# Nanobody substitutions at the interface with an archaeal B box-type domain-containing protein

## The starting design

The starting design was a 113-residue nanobody (VHH), modelled with all three complementarity-determining regions (CDRs) against an archaeal B box-type domain-containing protein. No binding measurements were used here, and every structure and outcome was predicted.

Target sequence, possibly one domain of the protein: MKKEVTQNKWFCDVCEREGSYNGKCELCEKEFCYVCEFIGFNPTHIMICKDHQKDDKMKDCIRSFEEKWRKLKSDMKEELIRKLNERGTN

Starting nanobody sequence: QVQLQESGGGLVQPGGSLRLSCAASGTDVDMFNMGWYRQAPGKERELVASIPSGHETYYAESVEGRFTISRDNVKNTLYLQMNSLKPEDTAMYYCRDYFYDSWGQGTQVTVSS

Backbone model:
């Protein structure tokens, strides 16, 4: 019993199986394992569990930030290239 | 609209290697977590590998150490490098984007002597 008392068991809130912690849902605070499906939005590292997969408002919000991120990268690239070219003309 | 197209499958001998490609359009391969799945005849589709949003890359135990998932942001393509192939790896392989819940049409991998 000592060994069992010192070994913490963790259970996934999404699939309910014993496993290893992967992440916590930003919308509902559920903790999920590496095997469970989840939505990861790489620019911000936000994780959303699969229980929200049909939440259209959430998905529309993330799509708007996908567009913002893409535009930001493009704008930064163009500005950096311009500044690099100006360095060559001084 | 998001579209995923797999390629690179084929017939290979045991111990051989293949590299699968998943060309994406309508999204960037570095935007959301993505994964490779496989389905053998008469079996359920199973997760093989996934590449995360800033967390560890995941591999199924049966492919750990033999398969490598990666991205090429310039080509907007997800890869699965498969080494030391076994007959048990024979399946239709699919790539997936978890946000759009999009699947490719699949590419067949057959490992046979």
């Amino acid at each position: 019993m000592k060994k069992e008392v010192t070994q913490n068991k963790w259970f996934c809130d999404v699939c309910e199986r014993e496993g290893s912690y992967n992440g916590k849902c930003e919308l509902c605070e559920k903790e999920f394992c590496y095997v469970c499906e989840f939505i990861g939005f790489n620019p911000t590292h936000i994780m959303i569990c699969k229980d929200h997969q049909k939440d259209d408002k959430m998905k529309d919000c993330i799509r708007s930030f996908e567009e913002k991120w893409r535009k930001l990268k493009s704008d930064m690239k163009e500005e950096l290239i311009r500044k690099l070219n100006e360095r060559g003309t001084n | 609209q998001v579209q995923l197209q797999e390629s690179g499958g084929g017939l290979v001998q045991p111990g051989g290697s293949l590299r699968l490609s998943c060309a994406a359009s309508g999204t960037d391969v570095d935007m959301f977590n993505m994964g490779w799945y496989r389905q053998a005849p008469g079996k359920e589709r199973e997760l093989v590998a996934s590449i995360p949003s800033g967390h560890e890359t995941y591999y199924a135990e049966s492919v750990e150490g033999r398969f490598t998932i990666s991205r090429d942001n310039v080509k907007n393509t997800l890869y699965l490098q498969m080494n030391s192939l076994k007959p048990e790896d024979t399946a239709m392989y699919y790539c997936r984007d978890y946000f759009y819940d999009s699947w490719g049409q699949g590419t067949q991998v057959t490992v046979s002597s």

Residues were numbered sequentially along each chain, without an antibody numbering scheme. In CDR1, M31 and F32 lay against target F41 and the helix bearing E66, while N33 hydrogen-bonded to the target backbone at F38 and G40. D28 formed a salt bridge with target R70. In CDR2, S53 rested on target G40 and N42, H55 on target M47, and Y58 on target Y34 and V35. In CDR3, R96 paired with target E37, F99 lay against target I39, K59, I62 and R63, and Y100 hydrogen-bonded to target E66.

## CDR1 and CDR2 around target F41 and Y34

The mutant F32L+Y58H was far inferior to the starting design by the score. It could not be placed reliably on the target, so its contacts were unknown. Leucine may have filled the space beside target F41 and I62 less well than phenylalanine, but the tyrosine facing target Y34 was replaced at the same time.

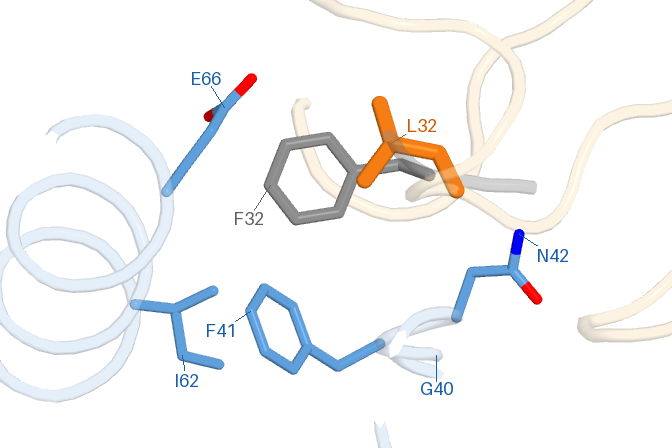
Binder substitution F32L, with the old side chain in gray, the new one in orange, and target residues including F41, I62 and E66 in blue. The close-ups each come from a single predicted structure, whose polar contacts are dashed; only those that persist from model to model count as bonds in the text.

F32L+S53G+Y58D was predicted to bind much more weakly than the starting design. Again no dependable binding geometry emerged. The same two aromatic residues had been replaced, suggesting that at least one mattered, although glycine could also have loosened CDR2.

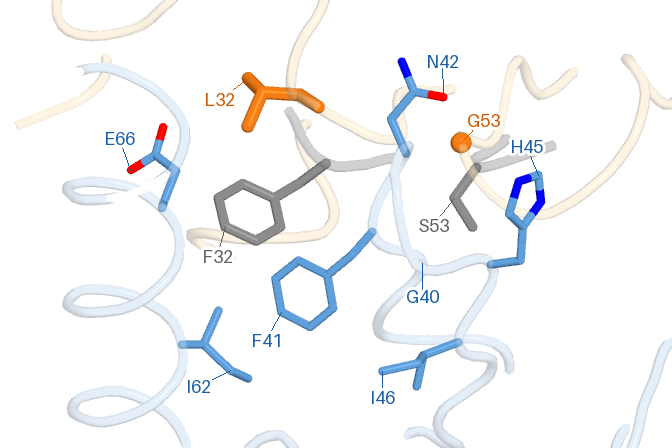
Binder S53G and F32L near target G40, F41, N42, H45 and I62.

G54E+H55L+D101E was superior by the score and became the parent sequence. Whereas G54 had only grazed target H45, E54 lay against both H45 and N42. L55 gave up the contact with target M47. E101 formed a salt bridge with target K59, plausibly because glutamate reaches farther than aspartate, which had only brushed target Q53. Binder P52 and E56 also gained contacts with target Y34. The benefit could not be assigned to any one substitution.

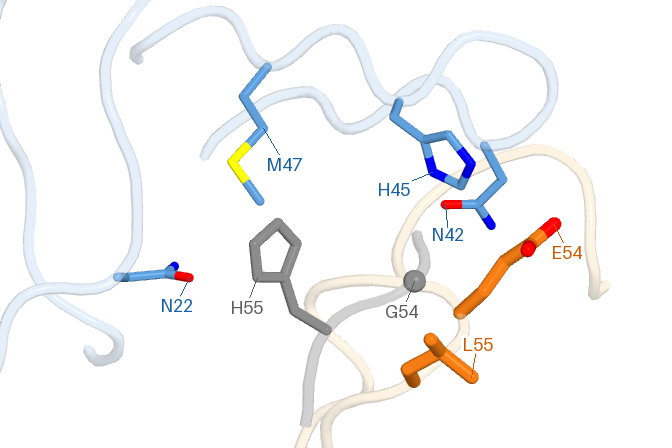
Binder G54E and H55L beside target N22, N42, H45 and M47.

## The central strand, the helix and nearby charges

M31F+E101D was predicted to bind much more weakly than the new parent sequence. F31 kept the contacts of methionine, including those with target F41 and W69, and added target F65. D101 exchanged target K59 for K50 and lay near the acidic target E37, while binder D28 approached target E66. Repulsion between like charges may have outweighed the added hydrophobic contact.

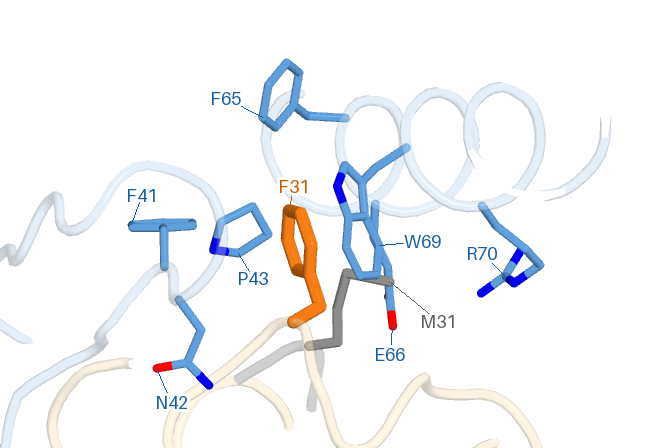
Binder M31F among target F41, P43, F65, E66 and W69.

For P52G+R96E, the score was far inferior to that of the parent sequence. Glycine lost the packing of proline against target Y34 and F38, and E96 put a negative charge beside target E37, where arginine had made a salt bridge. Binder N33 also lost hydrogen bonds to the target backbone, suggesting that the disturbance spread to the center of the interface.

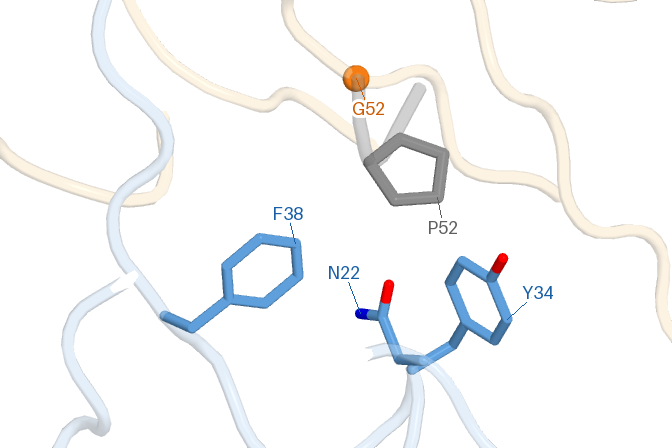
Binder P52G opposite target N22, Y34 and F38.

M31F+E56G+E101D proved far inferior by the score. F31 again reached target F65, but G56 lost the hydrogen bond to target Y34, and D101 again paired with target K50 in place of K59. Because M31F was only ever tested alongside E101D, its own effect remained unresolved.

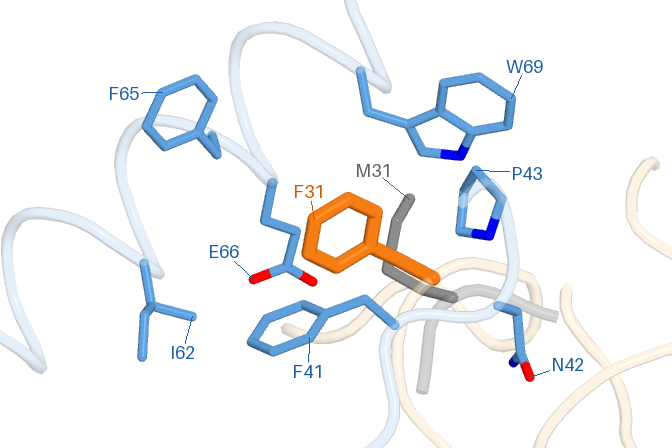
Binder M31F with target F41, P43, I62, F65 and W69.

Much weaker binding was predicted for D30Q+F32S+E101H, which yielded no trustworthy model of the complex. Serine removed the ring that had covered target F41 and I62, and histidine removed the negative charge facing target K59. Either could have been costly, and a contribution from Q30 could not be excluded.

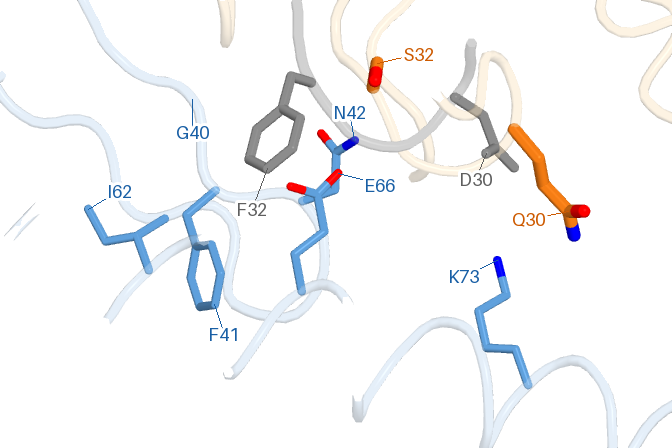
Binder F32S and D30Q near target F41, N42, I62, E66 and K73.

D30F+Y58T+Y100L was also far inferior by the score, and its position on the target was uncertain. In the parent sequence, the backbone of D30 had bonded to target N42, Y58 had rested on target Y34, and Y100 had hydrogen-bonded to target E66. The smaller surface of threonine and the lack of a hydroxyl on leucine were possible causes.

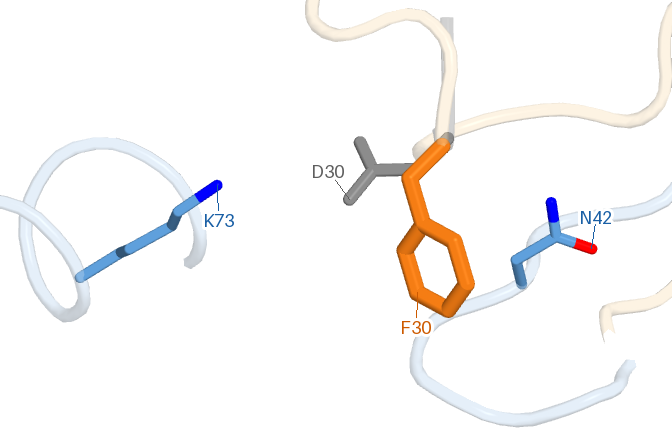
Binder D30F beside target N42 and K73.

G26E+R96W+F99M was predicted to bind far more weakly than the parent sequence. Without a reliable complex, only the former contacts offered clues. Tryptophan removed the charge paired with target E37, methionine replaced the ring lying on target I39 and I62, and E26 introduced an acid where glycine had skimmed target E66.

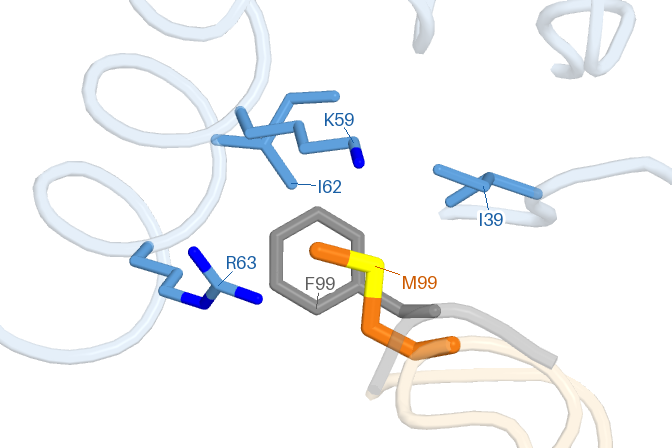
Binder F99M with target I39, K59, I62 and R63.

## CDR2 along target N42, H45 and Y34

By the score, D30T+S53A+E101D was far inferior to the parent sequence. T30 preserved the backbone hydrogen bond to target N42, and A53 engaged that residue more closely than serine had. However, D101 lost the salt bridge to target K59, and binder D28 lost its own to target R70. The local gains apparently did not compensate.

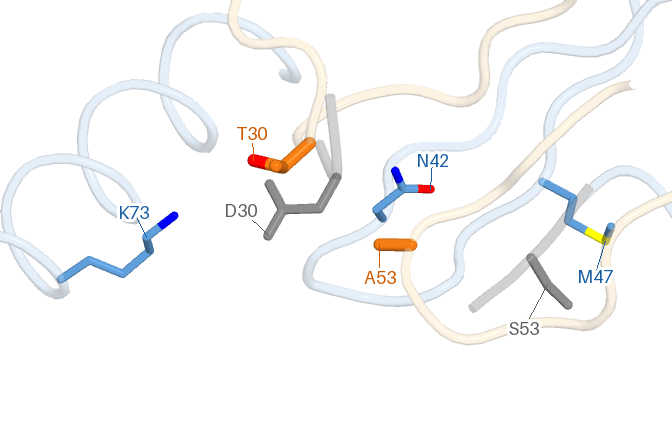
Binder D30T and S53A near target N42, M47 and K73.

E54D+Y100R was predicted to bind more weakly. The shorter D54 hydrogen-bonded to target H45 but no longer lay against N42, and R100 replaced the hydrogen bond to target E66 with a salt bridge. Binder P52 meanwhile came away from target Y34 and F38, so the new polar interactions may have come at the expense of packing.

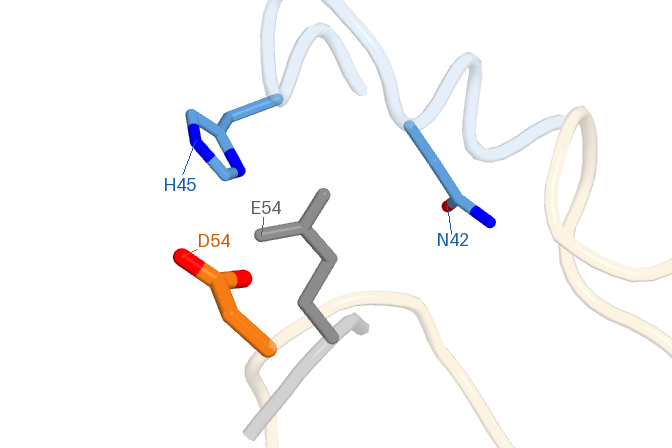
Binder E54D beside target N42 and H45.

The mutant S53V+L55D+E56R was inferior by the score. V53 made broader contact than serine, spanning target G40, F41, N42 and H45, while position 55 still had no stable partner. R56 kept a hydrogen bond to target Y34 and added one to the backbone of target N22. Binder P52 and E54 both lost packing, however, perhaps because the loop shifted to accommodate the larger side chains.

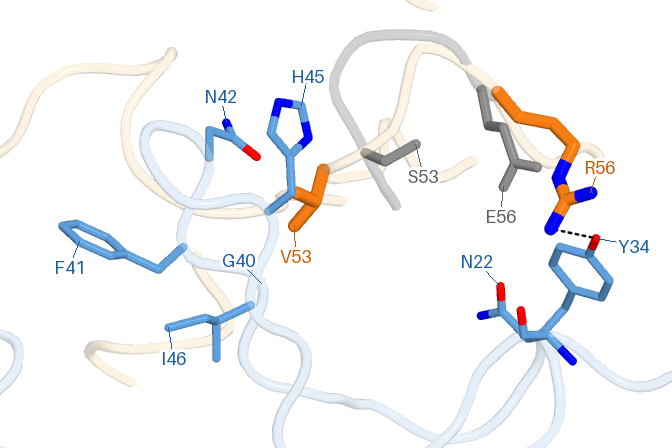
Binder S53V and E56R with target N22, Y34, G40, N42 and H45.

E54P+E56D was predicted to bind more tightly and was carried forward as the parent sequence. P54 retained the contacts with target N42 and H45, so these did not require a charge. D56 kept the hydrogen bond to target Y34 and now also packed against it. Proline may have stiffened CDR2 in a suitable shape while the shorter acid sat closer to the tyrosine, but the two effects were not separated.

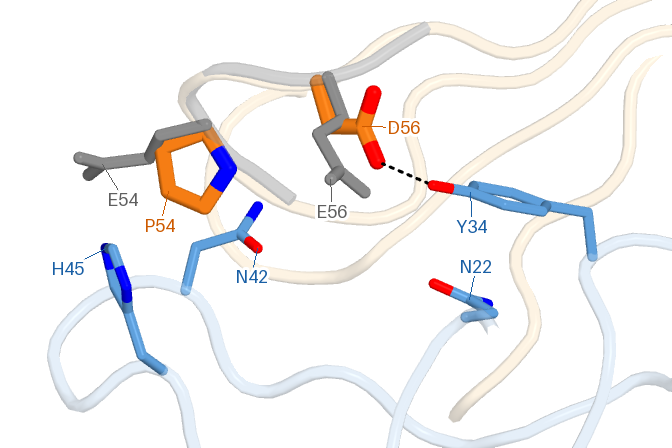
Binder E54P and E56D beside target N22, Y34, N42 and H45.

G26W+P52R+Y100F was far inferior to this parent sequence by the score. W26, like glycine, found no lasting partner. R52 left target Y34 and F38 for N42 and M47, and binder P54 lost its packing. F100, lacking the tyrosine hydroxyl, lost the hydrogen bond to target E66 and only brushed target R63. Both CDR2 and CDR3 may therefore have contributed.

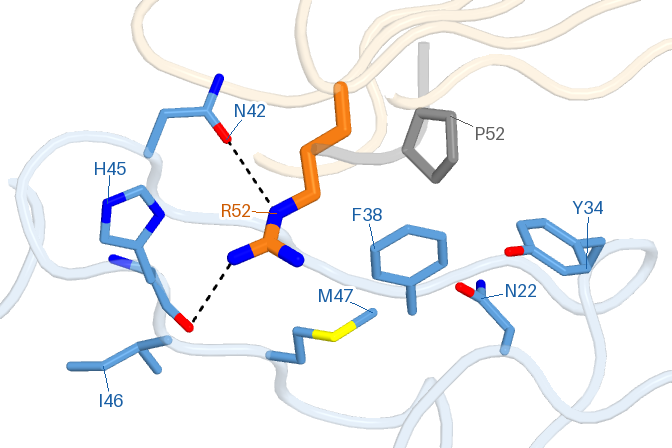
Binder P52R among target Y34, F38, N42 and M47.

## CDR3 and the flanks of the interface

Binding was predicted to be much weaker for Y98A+F99N. A98 still touched target E37, and N99 stayed on target I39 and I62 but no longer lay against K59 and R63. Both made new hydrogen bonds involving backbone atoms, yet binder M31 lost contact with target F41 and P43, and N33 lost its backbone pairing with target G40. The CDR3 rings may thus have helped to seat CDR1.

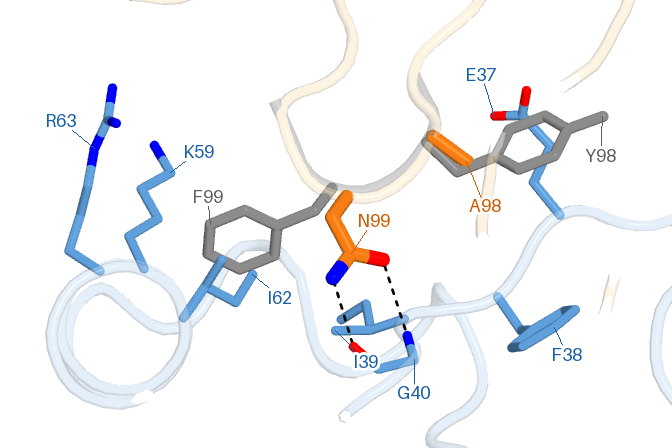
Binder Y98A and F99N with target E37, I39, G40, K59 and I62.

P54F+Y98G was far inferior by the score. F54 lay against target H45 and M47 instead of N42 and H45, while G98 lost target E37 and only grazed F38. Binder D56 separated from target Y34, and P52 from target F38. A bulky residue displacing CDR2, a more flexible CDR3, or both could have accounted for this.

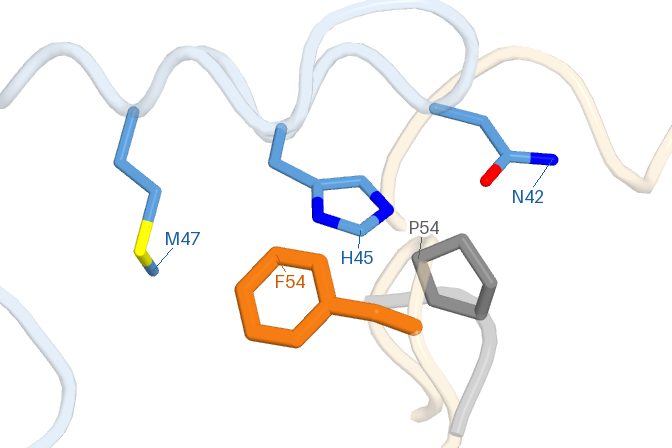
Binder P54F beside target N42, H45 and M47.

R96E+Y98F+E101L was predicted to bind more weakly than the parent sequence. E96 faced target E37 with a like charge, F98 traded packing on E37 for a backbone hydrogen bond to target Q53, and L101 rested on Q53 with no salt bridge to target K59. Binder framework residue R45 took up pairing with target E37, which may have cushioned the loss.

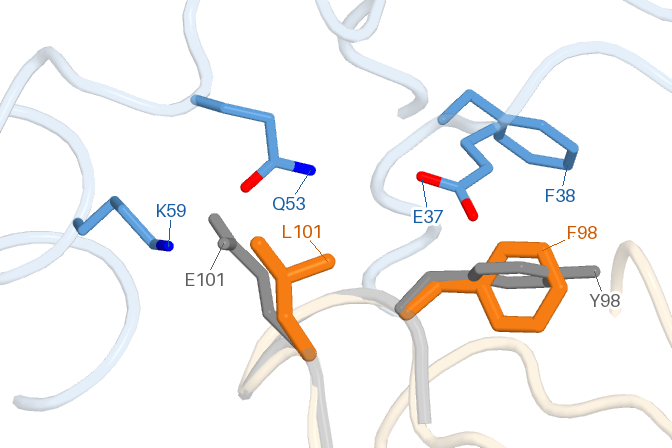
Binder Y98F and E101L near target E37, F38, Q53 and K59.

D28N+P54Y came out far inferior by the score. The neutral N28 hydrogen-bonded to target E66 in place of the salt bridge with R70, and Y54 kept target H45 but lost N42. The result was consistent with a benefit from the charge at position 28, from the compact proline at position 54, or from both.

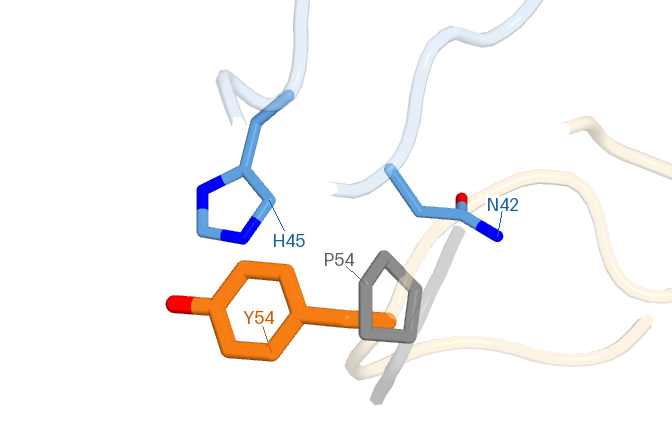
Binder P54Y next to target N42 and H45.

D30F+Y100D+E101L was predicted to bind much more weakly. F30 retained the backbone hydrogen bond to target N42 but gained no packing for its ring. D100 left target E66 to pair with R63, and L101 again exchanged the salt bridge with target K59 for contact with Q53. The new charge pair apparently did not make up for the lost interactions.

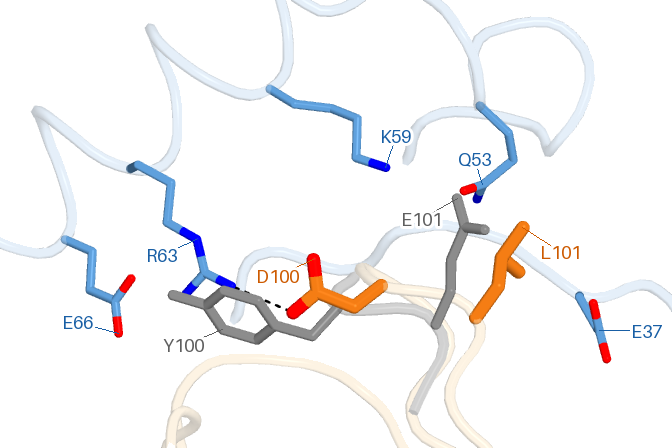
Binder Y100D and E101L with target Q53, K59, R63 and E66.

## The whole interface

The best design overall was the mutant obtained with E54P+E56D. It differed from the starting design by G54P+H55L+E56D+D101E and was predicted to bind more tightly, with a confidently modelled interface.

Final nanobody sequence: QVQLQESGGGLVQPGGSLRLSCAASGTDVDMFNMGWYRQAPGKERELVASIPSPLDTYYAESVEGRFTISRDNVKNTLYLQMNSLKPEDTAMYYCRDYFYESWGQGTQVTVSS

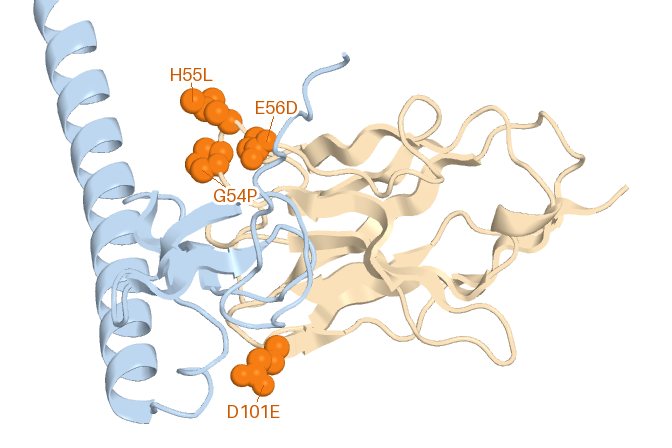
The final complex, with the target in pale blue, the binder in pale orange, and side chains that differ from the starting design as orange spheres.

Because every mutant combined substitutions, preferences at single positions remained inferences. The predictions favored a hydrophobic center, with binder M31, F32 and F99 covering target I39, F41 and the adjoining helix, and N33 bonded to the target backbone. Around it they favored complementary polar groups: an acid at binder position 28 for target R70, arginine at 96 for target E37, glutamate at 101 for target K59, and tyrosine at 100 for target E66. In CDR2, the preferred arrangement had proline at 52 against target Y34 and F38, proline at 54 against target N42 and H45, and D56 and Y58 against target Y34.

The predictions disfavored mutants that replaced the rings at binder positions 32, 58, 98, 99 or 100, placed an acid at 96, shortened or neutralized E101, or put a large aromatic residue at 54. Added contacts did not help when established ones were lost with them. The favored route was to preserve the hydrophobic center and its backbone hydrogen bonds while refining loop shape and charge pairing at the edges.